# Shaping a nanobody interface against the toxin HicA

The target is HicA from Bacillota, the toxin of a bacterial toxin-antitoxin pair.

Target sequence: MGRDEKLYEKIKNNPKSVTFEEIDRLLVNVAGFTKRNGSRASHFFYKHEKLKDINGFVNIPYAKPIKSIYIKKAIKAFEEVMGL

The site combines the target's N-terminal M1 and G2, a helical stretch bearing Y8 and the acidic D4, E5 and E9, and a largely hydrophobic patch around V30, F78, M82 and L84.

Starting nanobody: EVQLLESGGGEVQPGGSLRLSCAASGFTFGAYTMSWYRQAPGKQREWVSYITAKGSTEYAESVKGRFTISRDNAKNTLYLQMSSLRAEDTAVYYCAKASLRARDPRDPSGIDVWGQGTLVTVKP

Predicted starting complex, target first:
Amino acid sequence: MGRDEKLYEKIKNNPKSVTFEEIDRLLVNVAGFTKRNGSRASHFFYKHEKLKDINGFVNIPYAKPIKSIYIKKAIKAFEEVMGL
Amino acid sequence: EVQLLESGGGEVQPGGSLRLSCAASGFTFGAYTMSWYRQAPGKQREWVSYITAKGSTEYAESVKGRFTISRDNAKNTLYLQMSSLRAEDTAVYYCAKASLRARDPRDPSGIDVWGQGTLVTVKP
């Protein structure tokens, strides 16, 4: 199994133990989301043209660890963009 | 550990039918395009069919109308129903998992996990 697949499987199966660097790499490097700083400190917004909601975005706070609700939402968006 | 385990191979007469199964474990089965490939003695491994995560299917021209690929995501199982079998279908059949970034499921370079194979022999 390749590096990208191992990253996806790790995050999907362990959403309570995900670092910012891991989810950022999955969204940006694997799926091609574009990243912007949010108006809230330590929040980052991720957009992708393939999201069905044209105003939709993924919000990820910088935290150690990131609360799993953010990770689960990000994984759903990743899966949508990747056609999963 | 990612595993793909094929079963259902055997000997069959021309015109007969077989159903191959591939039990998958160690990954999110429903997330990936799955394929069947085959390799006849002395020949290169060739693509037979794929089914995407969304259920879209394609077939090599040599098997269209005779073979049907399917998946059961609840059971983590890929299937190949083979009908109207011919001598040229004799081969080891491989279950294959495409990588997340595979551009063309018909290209073996995009496959990141292979099964051990199951032998199908169509008697002359």

All structures and binding effects described here are computed, not measured. Numbering runs sequentially along each chain and follows no antibody scheme. Every substitution is in the nanobody, and each mutant is compared with the working design, the best one so far.

## CDR1 and the target's first helix

What does A to S at position 31 do?

Result: Computed binding holds steady, so alanine stays. Serine keeps the packing against target Y8 and adds a hydrogen bond to it, while binder T28 gains one to target N13. These bonds may only repay the cost of displacing water.

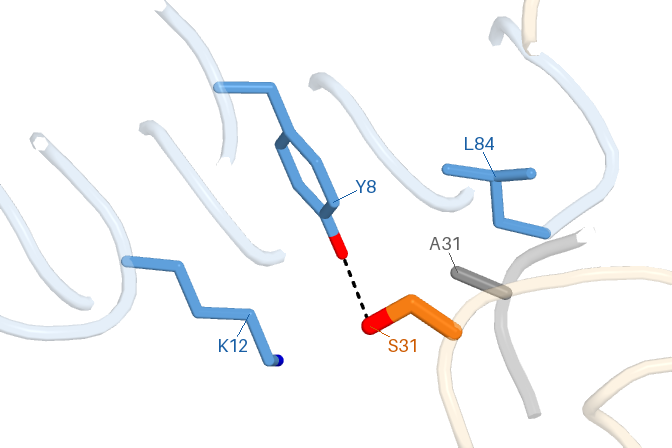
A to S at position 31, with the old side chain gray, the new one orange and target Y8, K12 and L84 blue. These views use one predicted model apiece and draw its polar contacts as dashes; the discussion ignores those that don't recur across predictions.

What follows from F to R at position 27?

Result: The modelled interaction gets weaker, and the mutant cannot be placed reliably. The phenylalanine only grazes target M1 and E9, so its role may be to support the shape of CDR1.

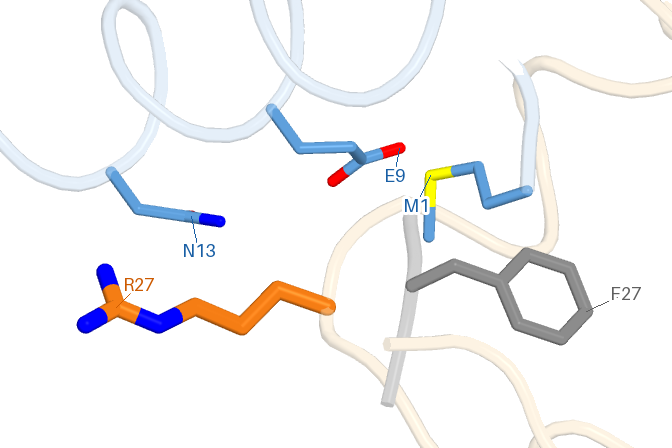
F to R at position 27, overlaid on the earlier pose, near target M1, E9 and N13.

## The hydrophobic patch and its acidic border

How does K to R at position 54 fare with L to I at position 100?

Result: Computed binding goes down, leaving the pose uncertain. In the working design, K54 rests on target G83, while L100 packs against target E5, Y8 and L84 and hydrogen-bonds to E5 through its backbone. Isoleucine branches nearer the backbone and may fit less well, but neither substitution is isolated.

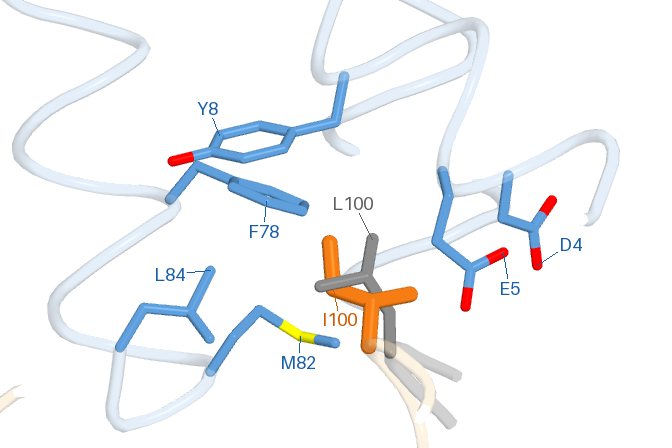
L to I at position 100, among target E5, Y8, F78 and L84.

What about R to F at position 101?

Result: The modelled interaction weakens, and no dependable pose emerges. Arginine forms a salt bridge with target D4 and a hydrogen bond to the backbone of target N29. A phenyl ring can make neither, which plausibly explains the loss.

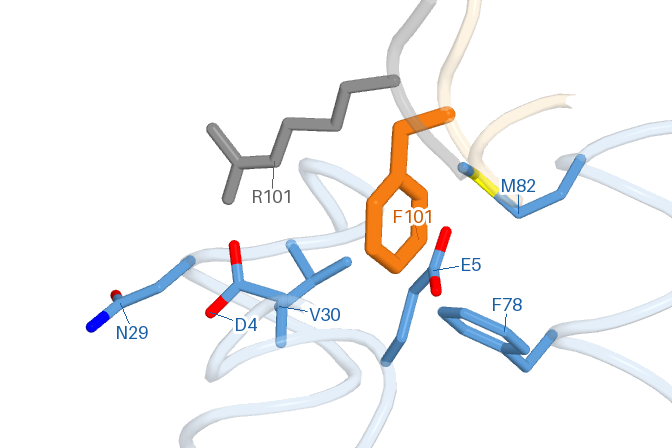
R to F at position 101, near target D4, N29, V30 and M82.

Suppose L to Y at position 100 accompanies R to F at position 101?

Result: Computed binding falls. Arginine's polar contacts are again forfeited, and a bulkier, more polar ring replaces leucine. With the pose unsettled, tyrosine's share is unknown.

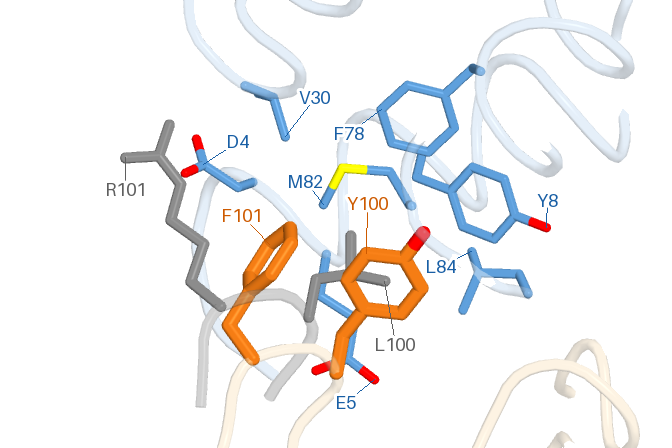
L to Y at position 100 and R to F at position 101, with target D4, Y8 and M82.

What happens with Y to N at position 32 and D to N at position 112?

Result: The modelled interaction is weaker, with no trustworthy placement. Neutralizing binder D112 should ease repulsion from target E5. However, binder Y32 packs against target E5, Y8 and E9 and hydrogen-bonds to E9, and losing that ring probably outweighs any relief.

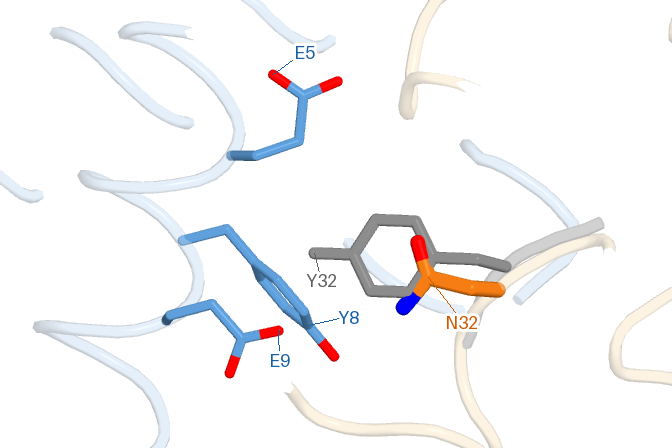
Y to N at position 32, beside target E5, Y8 and E9.

How do L to M at position 100 and R to K at position 101 perform?

Result: Computed binding drops, and the geometry becomes doubtful. Hydrophobicity and charge are preserved, which suggests that leucine's shape, arginine's forked hydrogen-bonding tip, or both matter.

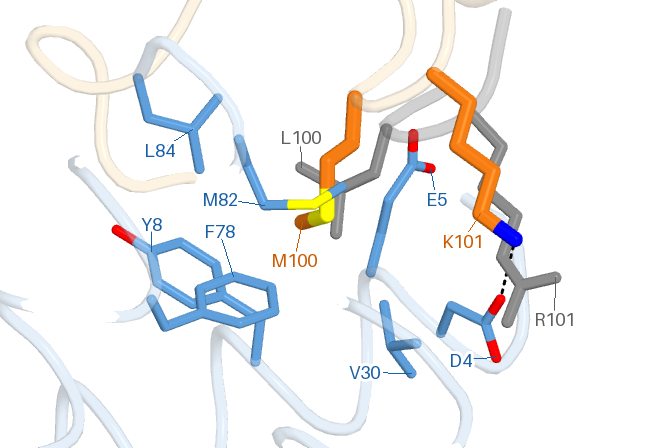
L to M at position 100 and R to K at position 101, with target D4, E5, Y8 and V30.

What comes of Y to F at position 32 with L to Y at position 100?

Result: This pair weakens the modelled interaction and yields no clear pose. Phenylalanine lacks a hydroxyl to offer target E9, and tyrosine may crowd leucine's place beside target Y8. Either could be responsible.

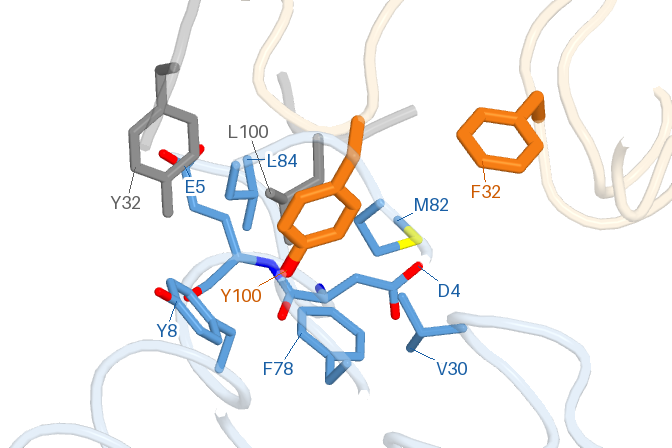
Y to F at position 32 and L to Y at position 100, with target E5, Y8 and L84.

## The target's C-terminal tail and helical face

What is the effect of A to H at position 53?

Result: Computed binding goes down. This CDR2 alanine sits against target L84, where an imidazole ring may be too large or too polar, though the mutant's pose is too uncertain to tell.

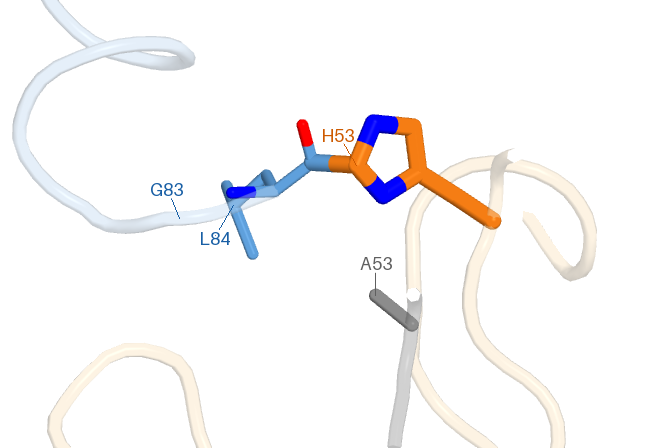
A to H at position 53, beside target G83 and L84.

How does T to H at position 28 combine with Y to L at position 32?

Result: The modelled interaction gets weaker, without a reliable pose. Both original residues hydrogen-bond to target E9. Leucine's side chain cannot, and histidine's reach differs from threonine's, so the hold on that glutamate probably suffers.

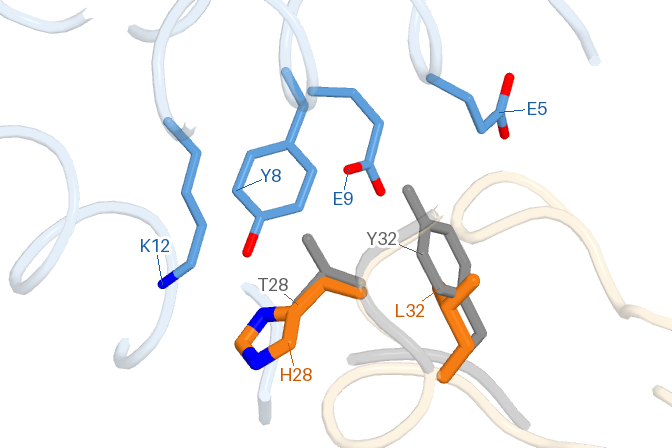
T to H at position 28 and Y to L at position 32, overlaid on the earlier pose, with target E5, Y8 and E9.

And Y to I at position 32 with R to Y at position 101?

Result: Computed binding declines, and the new contacts are unresolved. The pair removes the hydroxyl that can bond to target E9 and the charge that pairs with target D4, both plausible losses on an acidic surface.

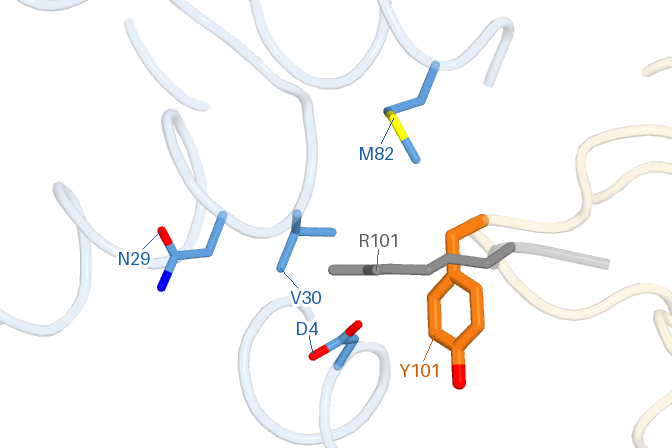
R to Y at position 101, near target D4, N29, V30 and M82.

## Around the target's N-terminus

What does S to Y at position 99 do?

Result: Computed binding goes up sharply, and this mutant becomes the working design. Serine hardly reaches target E5, whereas tyrosine packs against it, and binder D112 gains a hydrogen bond to the backbone of target G2. The ring probably fills empty space and helps settle CDR3.

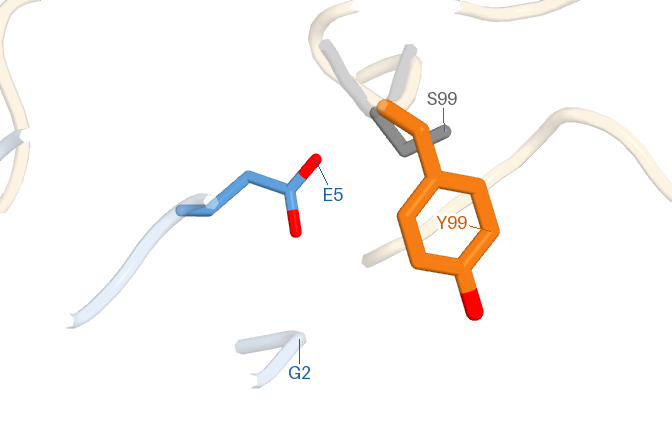
S to Y at position 99, beside target G2 and E5.

What follows from I to V at position 111 and V to M at position 113?

Result: The modelled interaction gets stronger, and both substitutions are kept. Before and after, position 111 has no lasting target contact and position 113 only brushes target M1. The contacts do not explain the gain.

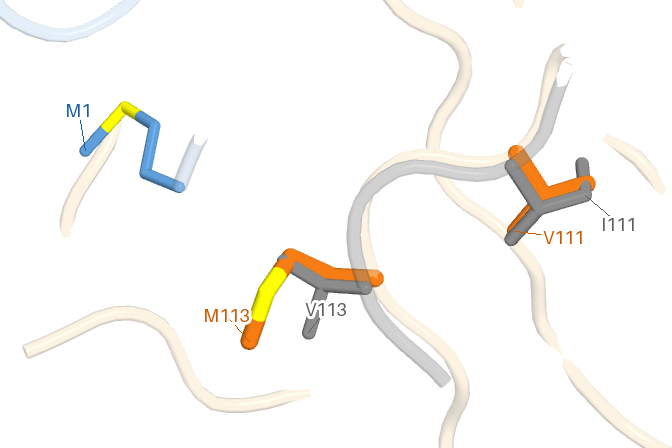
I to V at position 111 and V to M at position 113, with target M1.

How does G to L at position 26 fare with Y to M at position 32?

Result: Computed binding falls steeply, with no credible pose. Methionine gives up the ring and hydroxyl that engage target E5 and E9. Glycine only skims target M1, but may permit a loop shape that leucine resists.

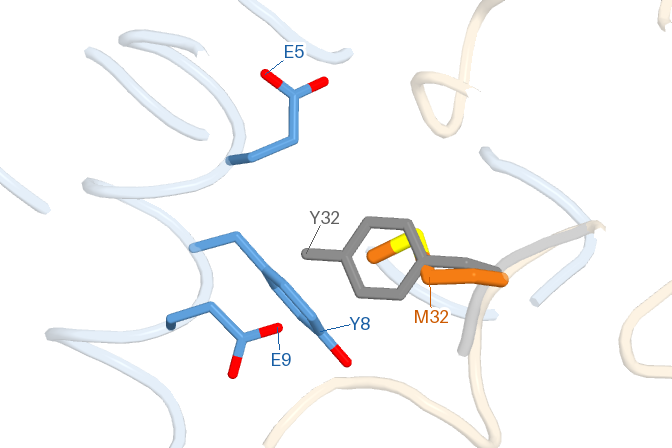
Y to M at position 32, overlaid on the earlier pose, with target E5, Y8 and E9.

## Around target Y8 and L84

What about A to V at position 31 with M to F at position 113?

Result: The modelled interaction is essentially unchanged, so neither is kept. Valine touches target L84 as well as Y8, while phenylalanine loses methionine's faint contact with target M1. The effects may be small or may cancel.

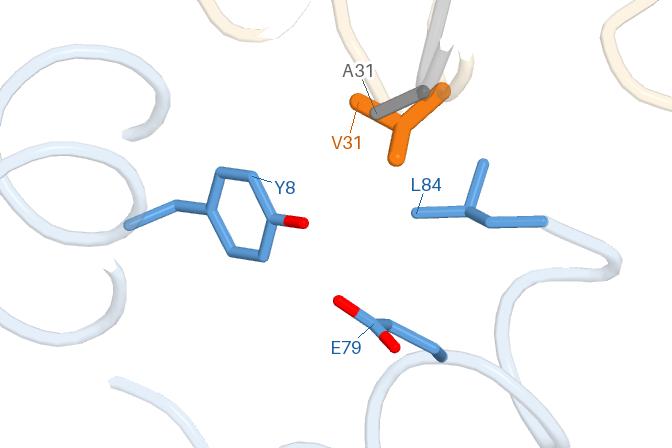
A to V at position 31, near target Y8, E79 and L84.

Suppose A to S at position 31 comes with K to R at position 54?

Result: Computed binding rises, and both join the working design. Serine adds a hydrogen bond to target Y8. Arginine still rests on target G83 but lacks the bond that lysine by now makes to the backbone of target L84. Serine alone is neutral in the starting design, so the gain may reflect arginine, the pairing or the altered CDR3.

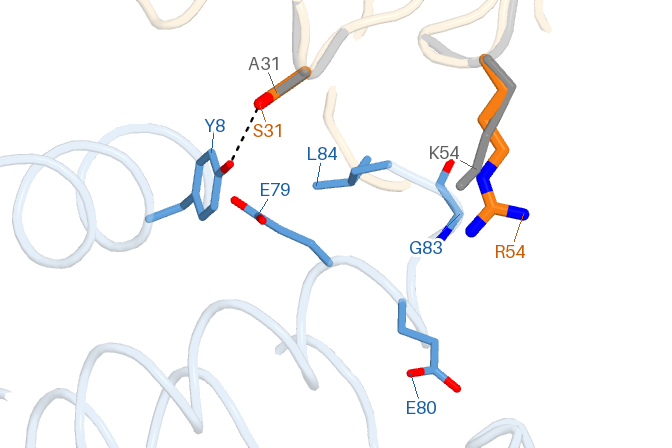
A to S at position 31 and K to R at position 54, with target Y8, E79, G83 and L84.

What happens with T to I at position 28 and L to N at position 100?

Result: The modelled interaction becomes far weaker, and its geometry is unclear. Isoleucine has no hydroxyl for target E9. Asparagine puts a polar amide where leucine now meets target F78 as well as Y8 and L84, probably a poor match.

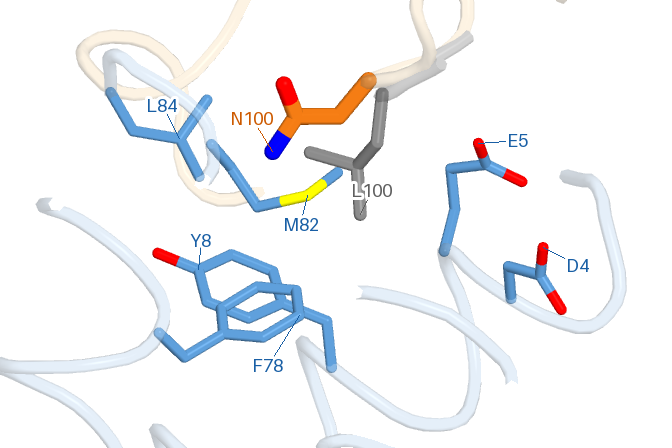
L to N at position 100, overlaid on the earlier pose, among target E5, Y8, F78 and L84.

How do L to F at position 100 and V to I at position 111 perform?

Result: Computed binding goes far down. Phenylalanine retains leucine's contacts and adds target D4 and M82, but binder R101 loses its packing against target V30. The restored isoleucine makes no steady contact. The larger ring may displace its neighbour, though the reversal at 111 could contribute.

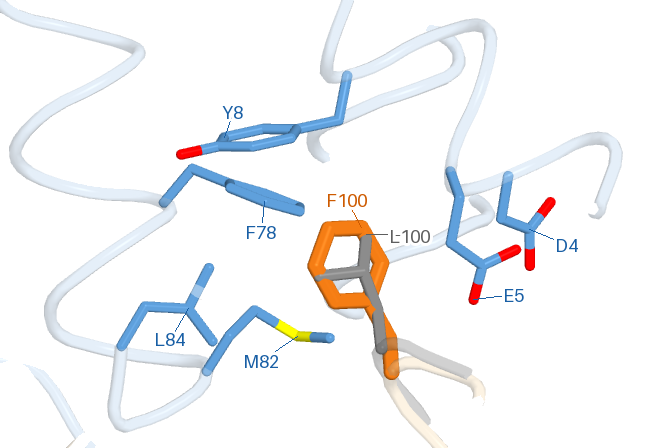
L to F at position 100, among target D4, Y8, F78, M82 and L84.

What comes of Y to F at position 99 with L to V at position 100?

Result: The modelled interaction weakens greatly. Both new residues still contact target E5, but valine does not reach target Y8, F78 or L84. Binder V2 and D112 also stop packing against target M1, as does binder R54 against target G83. An underfilled patch is a likely cause, although the missing hydroxyl at 99 may matter too.

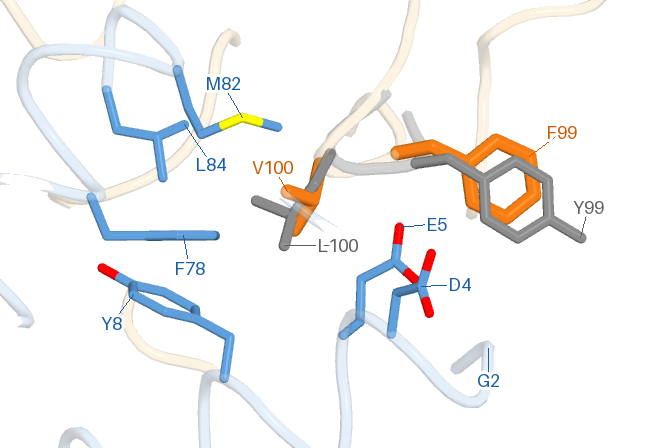
Y to F at position 99 and L to V at position 100, with target E5, Y8, F78 and L84.

## The whole interface

The best design overall carries A to S at position 31, K to R at position 54, S to Y at position 99, I to V at position 111 and V to M at position 113. Its computed binding is far above that of the start, and its interface is predicted with confidence.

Final nanobody: EVQLLESGGGEVQPGGSLRLSCAASGFTFGSYTMSWYRQAPGKQREWVSYITARGSTEYAESVKGRFTISRDNAKNTLYLQMSSLRAEDTAVYYCAKAYLRARDPRDPSGVDMWGQGTLVTVKP

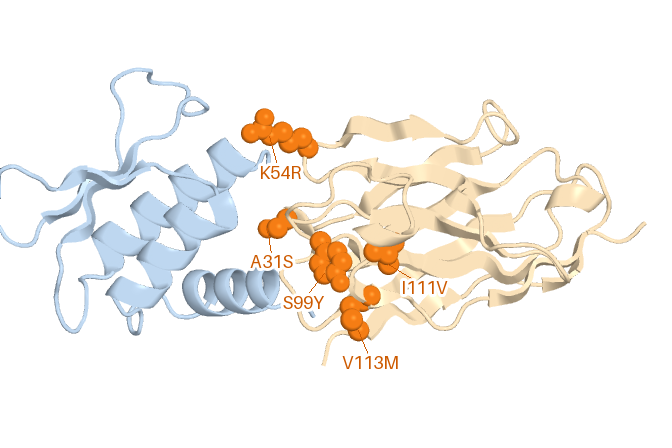
The final complex, with the target pale blue, the binder pale orange and side chains that differ from the start as orange spheres.

The predictions favor a CDR3 with tyrosine at 99 against target E5, the clearest single gain, and leucine at 100 against target Y8, F78 and L84. Every mutant replacing that leucine fares worse, though each carries a second substitution. Arginine is preferred at 101, where it ends up against target V30 and M82 without its initial salt bridge, so charge may be only part of its value.

In CDR1, the models favor the hydroxyl-bearing T28 and Y32 for target E9, and in CDR2 a small residue at 53 beside target L84. Binder S31 with R54, and V111 with M113, are supported as pairs. The predictions argue against resizing L100 or making it polar, stripping target E9 of its partners, and putting arginine at 27 or histidine at 53. Extra contacts alone do not guarantee stronger computed binding.